An arginine, long and positively charged, sits among the leucines and alanines of a largely helical patch on the target, a PilT/PilU family type 4a pilus ATPase from Selenomonadaceae.

The target sequence is: MAMAALFHEALAAGCRQKASDLYLTAGQRVWLRVDGQLMPFGAERVESSALLAWLEEKLGASSLMRLQAREEVDFAFSHGSWRLRGNAFWQRGEPAAVLRFLPPAVPSLATLNLPARTALARILALTSGLVLVCGPTGSGKTTTLAACLDAINQNEARHILTLEDPVEYVFTPARSLINQRELGRDFCSFPAALRSALREMPDVLLVGELRDRAALTTALMAAESGMLVFGTLHTRLAAEAPARIESFYEQEERACVREQVARVLQAVLAQKLLPASGGGRVAAVEVLLRELSVCSLIRQGKYEQLPSVMMRCQQAGMQTMERAVAQLYQEGRITAKTRERYQREERGEREGGMTGGTFFV

The starting design, a 73-residue minibinder, is: RSDSDEDDDEAIRVFRALLRYYVRSQKDGGKSGSDEDAFYLEEMEDIFRYFKATGNKEAVAIALELLLEALRR

In silico complex, binder last:
Amino acid sequence: MAMAALFHEALAAGCRQKASDLYLTAGQRVWLRVDGQLMPFGAERVESSALLAWLEEKLGASSLMRLQAREEVDFAFSHGSWRLRGNAFWQRGEPAAVLRFLPPAVPSLATLNLPARTALARILALTSGLVLVCGPTGSGKTTTLAACLDAINQNEARHILTLEDPVEYVFTPARSLINQRELGRDFCSFPAALRSALREMPDVLLVGELRDRAALTTALMAAESGMLVFGTLHTRLAAEAPARIESFYEQEERACVREQVARVLQAVLAQKLLPASGGGRVAAVEVLLRELSVCSLIRQGKYEQLPSVMMRCQQAGMQTMERAVAQLYQEGRITAKTRERYQREERGEREGGMTGGTFFV
Amino acid sequence: RSDSDEDDDEAIRVFRALLRYYVRSQKDGGKSGSDEDAFYLEEMEDIFRYFKATGNKEAVAIALELLLEALRR
């Protein structure tokens, strides 16, 4: 049997059996994890050359080069209606890959049950501006953005363009035209693809991560041009996002950038996943929303005053991370132990300050 | 304009969008499911309650007019 056919059959079996994982290790049989139990698939051993050829098909040129240089590489691809997220690596001098099956459906906003319903409703009502979702890797940023985009897809006739690294959720077009572009497969650089997006003039633009001045400048221009722009940052708090954006620019440019941000920034959601009291995880969400007082503070660069405004404007749907965590505790969704751990970690982050950089245990 | 006036204007825009989403969901045979419908309705109800609690009679009238217009469709 050709190894390519074996891999395809294993993927198909994993989808049918709703496996959580598929394991490809050179010299071993193919393995599936179904209902937590590891099971072999077939009797044939994975051949090193065949696995590399298969990975070459699945990886972009940049990722393949990194793998050949002995780096671990994350990737994603589709099999039928299912999406898979993979990690390729080397073990004992031979290639291996672990694949995770992702359900085909984009989670709905209702299913996510984020404690930010008012803010999400405001986002759905927008036709233009900049919306940011913040937090570390694994905080649920991509899932939140996908749910927002799918809500728009289901209910609005819009041209939606995404620039992602990688594409994690594949949308099924409903009322909207959707073009999803993946770095390394569909475009070569975010700055170039963003400039192209300005010429296309989509109604909605998602940028997977705003990593540099060029991407931010183009995203701000797009929002000013009447697009609804979604992006991500890695700031811990929503109130930190305007300062983070400004930090990408030279001193001479900062007054202009503050004015642009004040004109277009509509919402910042900062997410933190916490252990839920009933098992699993729950999100605490800091919410910064557009208000006249917020715009004024941003124009003046008085970012340290944003939390005070957010505490005063809770009726509008704003909240600090500290308040969001307290609310989850009051609702019984997290334990006192979880809240206390957050409070200890938060004290450490504040003592480390904006200039400290290193968090100690 | 104050933050309170801006909040009320924004709340009306949000109410209109949620109502549009809800109406479209109903016309599509409820393909979004009951959980999605509950999301739209719960937030609309909270906005309406907010307008009544703050005594904003103009906003209540606007919201009622929007509801009546939606029922005709």

All structures and binding effects described here are computed predictions, with none measured in a laboratory. Each trial mutates the parent sequence, meaning the best binder so far, and is compared with it.

Which way does predicted binding move with R24L, in the binder's first helix, where Arg24 has no reliable contacts to report? Downward. Neither version is placed on the target with confidence, so contacts cannot explain the drop.

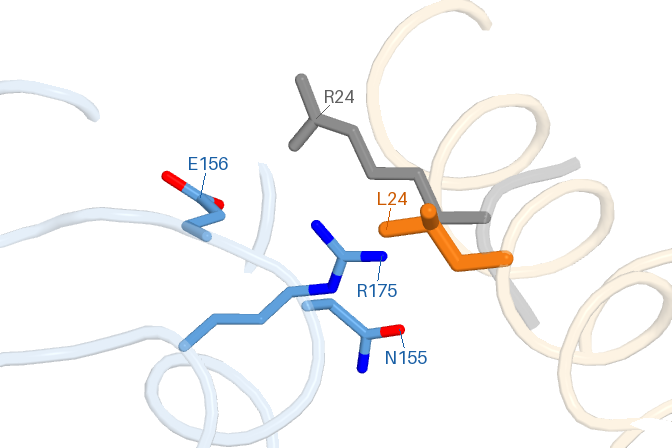
R24L is shown with the old side chain gray, the new one orange, and target Asn155, Glu156 and Arg175 blue. Only one of the repeated predictions is pictured each time, with dashes for its possible hydrogen bonds; the description keeps to bonds found in a majority of the models.

True or false: R1Q, replacing a binder loop arginine whose partners are unknown, is predicted to outperform the parent sequence? False, the two roughly tie. The binder's position stays uncertain, and the mutation is dropped.

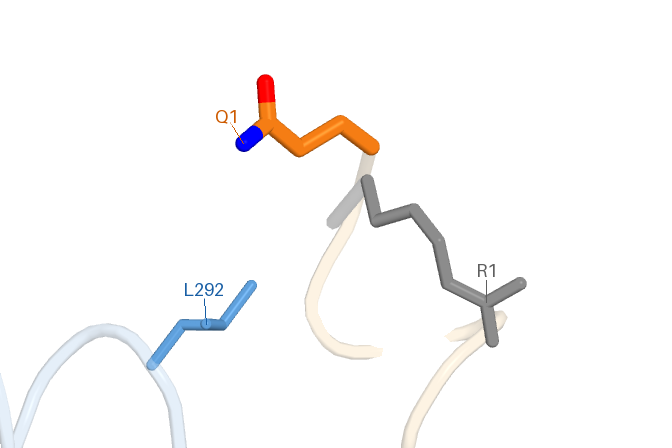
R1Q is shown with target Leu292.

Is the prediction better, worse or a tie for Y21T with F39Y, which change an aromatic residue in each of the binder's first two helices, neither with established contacts? Worse. There is still no dependable pose, and the two effects cannot be separated.

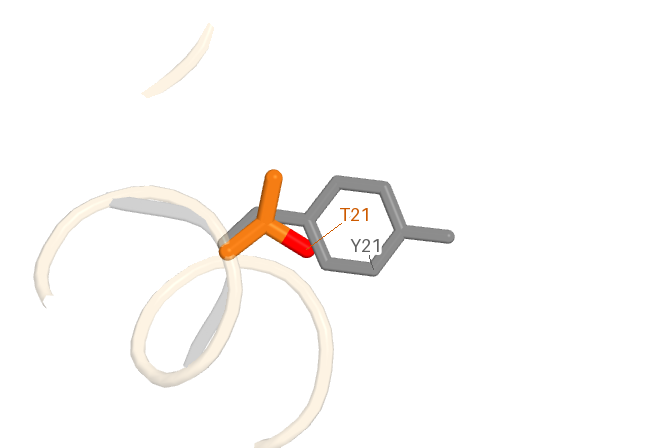
Y21T is shown with the old binder laid onto the new pose and no target residue near enough to draw.

Would modelled binding suffer if D28W replaced a first-helix aspartate whose contacts are unresolved? Yes, it would. A small acid becomes a bulky aromatic, but the placement is too doubtful to suggest a cause.

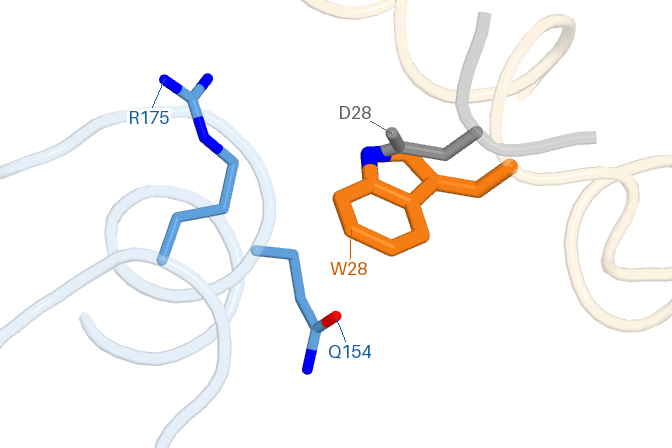
D28W is shown with target Gln154 and Arg175.

Where does predicted binding go with E10K and E43Y, which replace glutamates of unknown role in the binder's first and second helices? Downward. The binder becomes less negative, but again finds no trustworthy pose, and neither mutation can be blamed alone.

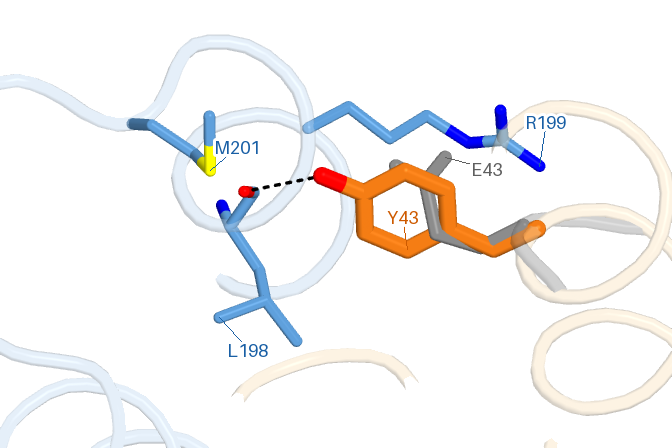
E43Y is shown with target Leu198, Arg199 and Met201, the old binder laid onto the new pose.

True or false: E6D, shortening a first-helix acid with no assigned partner, is expected to beat the parent sequence? False, they come out about level. Placement remains unresolved, and the starting design stays the parent sequence.

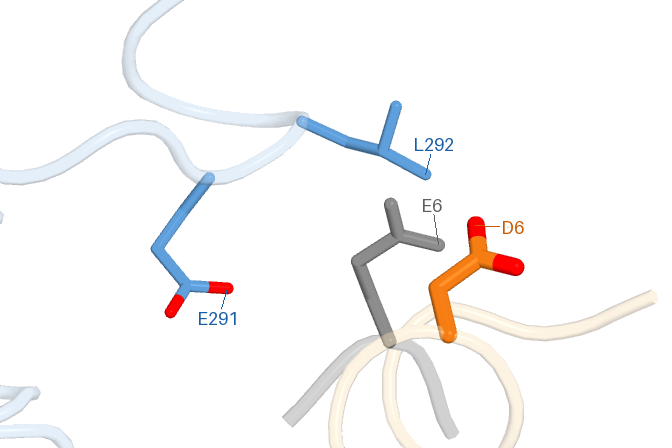
E6D is shown with target Glu291 and Leu292.

Which prediction fits E43S, at a second-helix glutamate with no reliable contacts: better, worse or tie? Better, and it is carried forward. The binder now has a credible pose, with Ser43 against target Arg117. A smaller side chain may ease docking in this sequence, though there are no earlier contacts to compare.

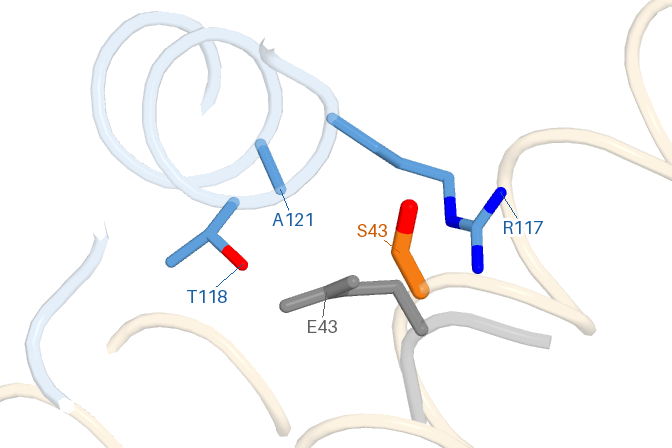
E43S is shown with target Arg117, Thr118 and Ala121.

Would predicted binding suffer from F39W, given that second-helix Phe39 lies against target Leu109, Ala110, Arg117, Leu120 and Ala121? No, it would improve, and the mutation is kept. Trp39 retains those neighbours and also reaches target Leu124, although binder Glu42 loses its packing against Arg117. The larger ring probably fills this mostly hydrophobic patch more completely.

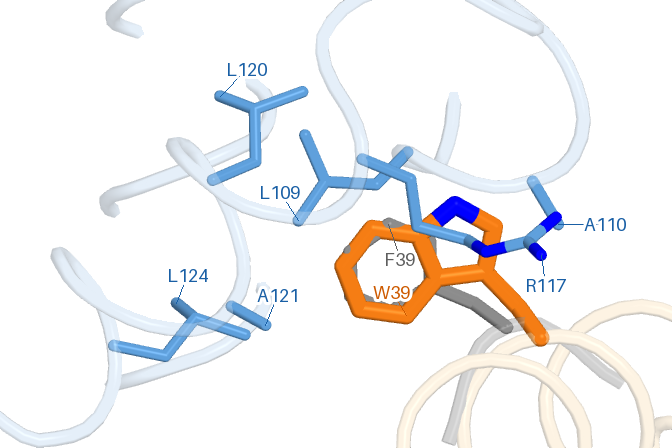
F39W is shown with target Leu109, Ala110, Arg117, Leu120, Ala121 and Leu124.

How does modelled binding move with D35E and E42I in the second helix, where Asp35 grazes target Ala110 and Glu42 forms a salt bridge with target Arg117? Sharply downward. The binder no longer docks convincingly. Putting a branched hydrophobic residue in place of an acid beside the arginine is a plausible cause, but D35E may contribute too.

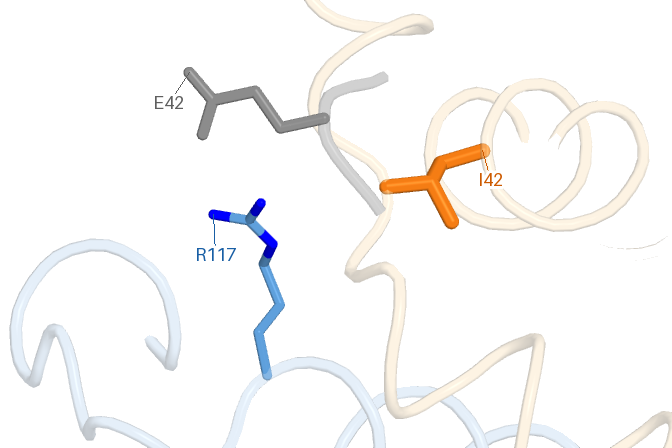
E42I is shown with target Arg117, the variant laid onto the earlier design's pose.

In the binder's first helix, Ala17 touches target Ala125. Binder Arg24 hydrogen-bonds to the backbone of target Asn155, pairs with Glu156 and lies against the like-charged Arg175. True or false: A17T with R24N is predicted to outperform the parent sequence? True, and both are kept. Thr17 still touches Ala125, while Asn24 hydrogen-bonds to Asn155 and rests against Arg175. The salt bridge goes, as do links from binder Tyr40 to target Asn155 and binder Tyr50 to target Gln315. Relieving repulsion while keeping a polar contact may help, as may threonine's extra bulk, but neither mutation is tested alone.

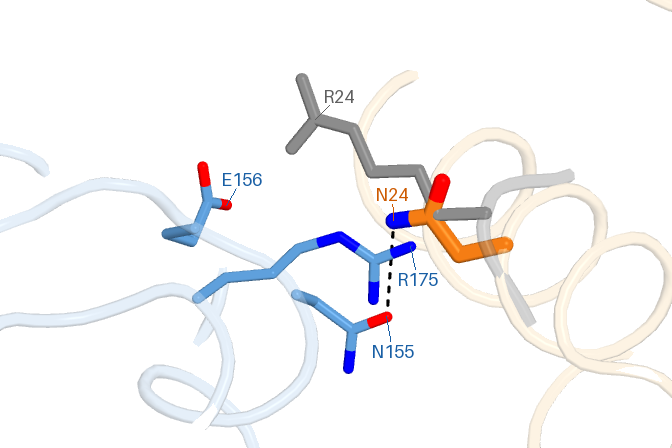
R24N is shown with target Asn155, Glu156 and Arg175.

Is the computed result better, worse or a tie for E10L, where first-helix Glu10 lies along target Arg122 and forms a salt bridge with it? A tie, so Glu10 stays. Leucine keeps the packing without the charge, suggesting that this salt bridge is dispensable.

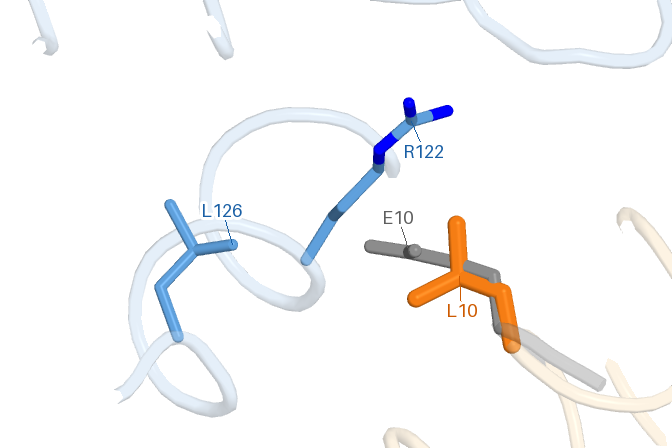
E10L is shown with target Arg122 and Leu126.

Would predicted binding suffer from S43E, given that binder Ser43 touches target Arg117 and hydrogen-bonds to it? No, it would improve, and the original glutamate returns to the parent sequence. Glu43 forms a salt bridge with Arg117, hydrogen-bonds to target Thr118, and nestles against both and Ala121. Since serine is preferred in the starting design, the intervening mutations have probably created a setting in which glutamate can make these contacts.

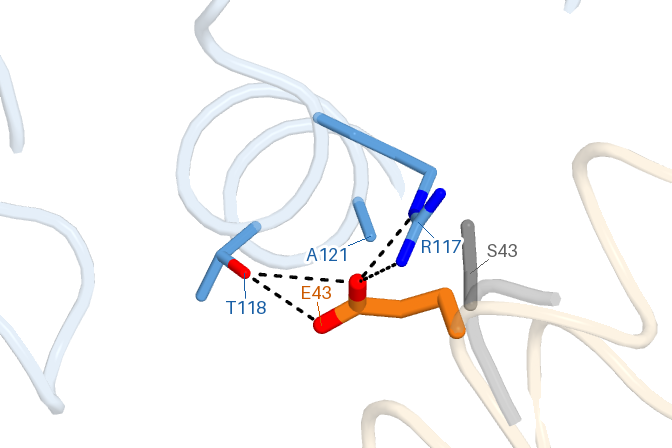
S43E is shown with target Arg117, Thr118 and Ala121.

Which way does expected binding move with V14A, where first-helix Val14 contacts target Ala121, Arg122 and Ala125? It stays about flat, and Val14 remains. Ala14 touches only Ala121, which binder Trp39 and Glu43 no longer reach. Binder Asp3 gains packing against target Glu291 and hydrogen bonds to Ser293, perhaps offsetting those losses.

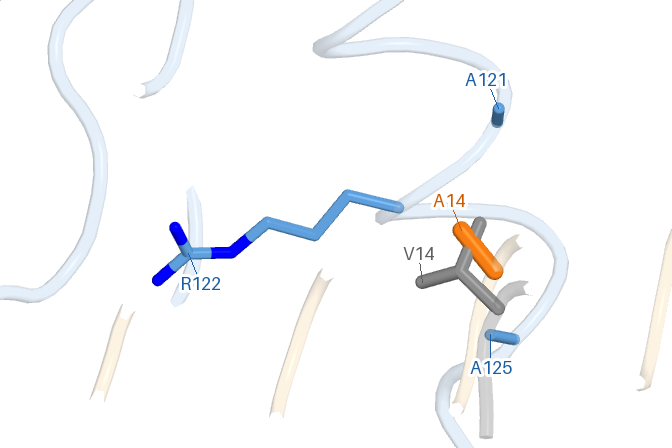
V14A is shown with target Ala121, Arg122 and Ala125.

Binder Tyr21 sits against target Leu124, Ala151, Asn155 and Glu156, hydrogen-bonding to the last, while binder Glu42 pairs with target Arg117. True or false: Y21F with E42D is predicted to beat the parent sequence? False, they roughly tie, and neither mutation is kept. Phe21 preserves the packing without the hydrogen bond, and Asp42 only brushes Arg117. Binder Tyr40 replaces Asn24 in bonding to Asn155. The ring at position 21 may matter more than its hydroxyl.

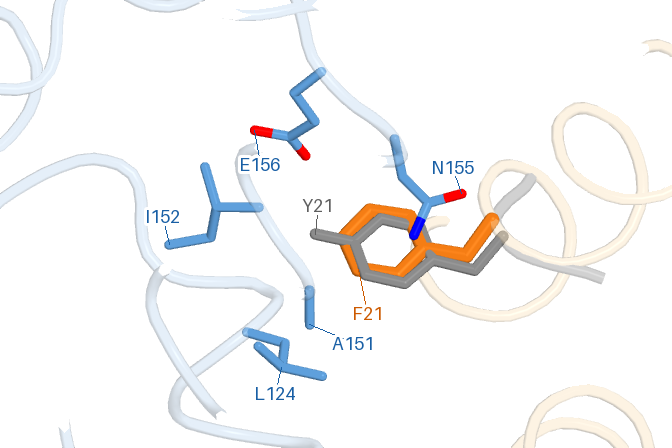
Y21F is shown with target Leu124, Ala151, Ile152, Asn155 and Glu156.

Is A53R, at a second-helix alanine with no lasting target contact, predicted to be better, worse or tied? Tied, so Ala53 stays. The arginine merely skims target Gln315, probably too lightly to matter.

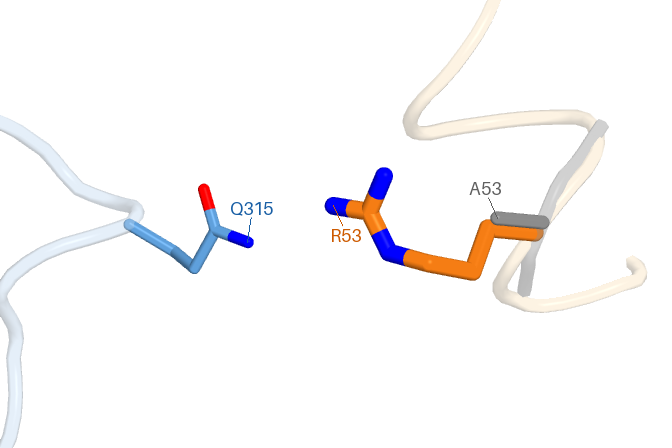
A53R is shown with target Gln315.

Would modelled binding suffer from E42D alone, which shortens the binder acid paired with target Arg117? No, it would hold about steady, and Glu42 stays. Asp42 hardly reaches the arginine, so losing this salt bridge seems insufficient to explain the large drop with D35E and E42I. However, that variant also lacks Glu43, which may compensate here.

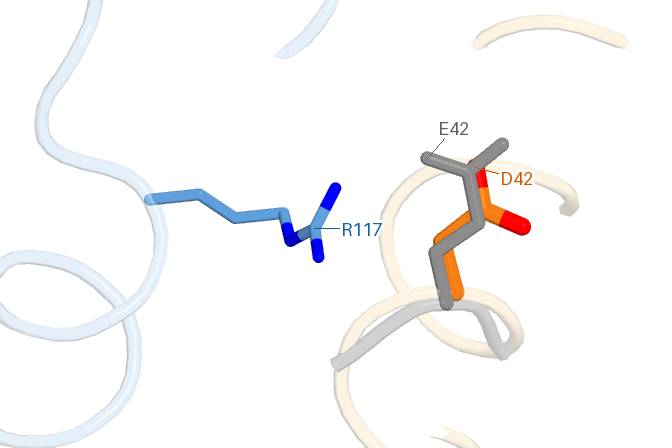
E42D is shown with target Arg117.

The best design overall carries A17T, R24N and F39W, with position 43 back at glutamate. It is predicted to bind far better than the start, through a confidently modelled interface.

Its sequence is: RSDSDEDDDEAIRVFRTLLRYYVNSQKDGGKSGSDEDAWYLEEMEDIFRYFKATGNKEAVAIALELLLEALRR

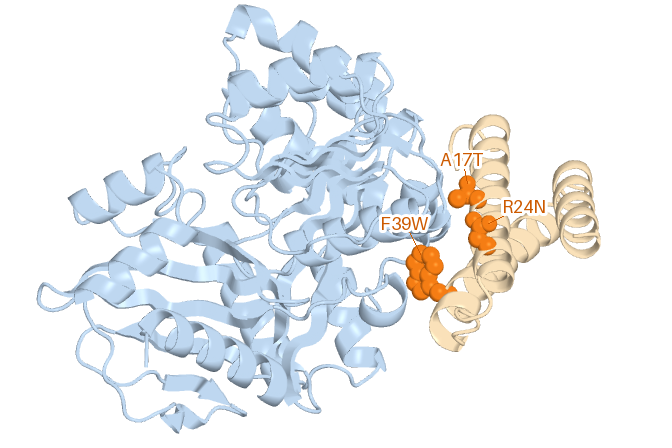
The final complex is shown with the target pale blue, the binder pale orange, and side chains that differ from the start as orange spheres.

The predictions favor a binder that sets aromatic rings on this target's hydrophobic patch and surrounds them with matching polar groups. Position 39 prefers tryptophan to phenylalanine, spanning target Leu109 to Leu124. Tyrosine, or apparently phenylalanine, suits position 21, while binder Val14, Thr17 and Leu18 cover the surface around target Ala121 and Ala125.

Binder Glu42, Glu43 and Asp46 gather around target Arg117, although glutamate at 43 is favored only with the other retained mutations present. Neutral, polar Asn24 fits beside target Asn155 and Arg175, with binder Arg20 pairing with target Glu156 and binder Asp28 with Arg175. Positions 10, 14 and 53 tolerate leucine, alanine and arginine, respectively, without gain. The predictions argue most strongly against D35E with E42I. With less structural support, they also disfavor leucine at 24, tryptophan at 28, Y21T with F39Y, and E10K with E43Y.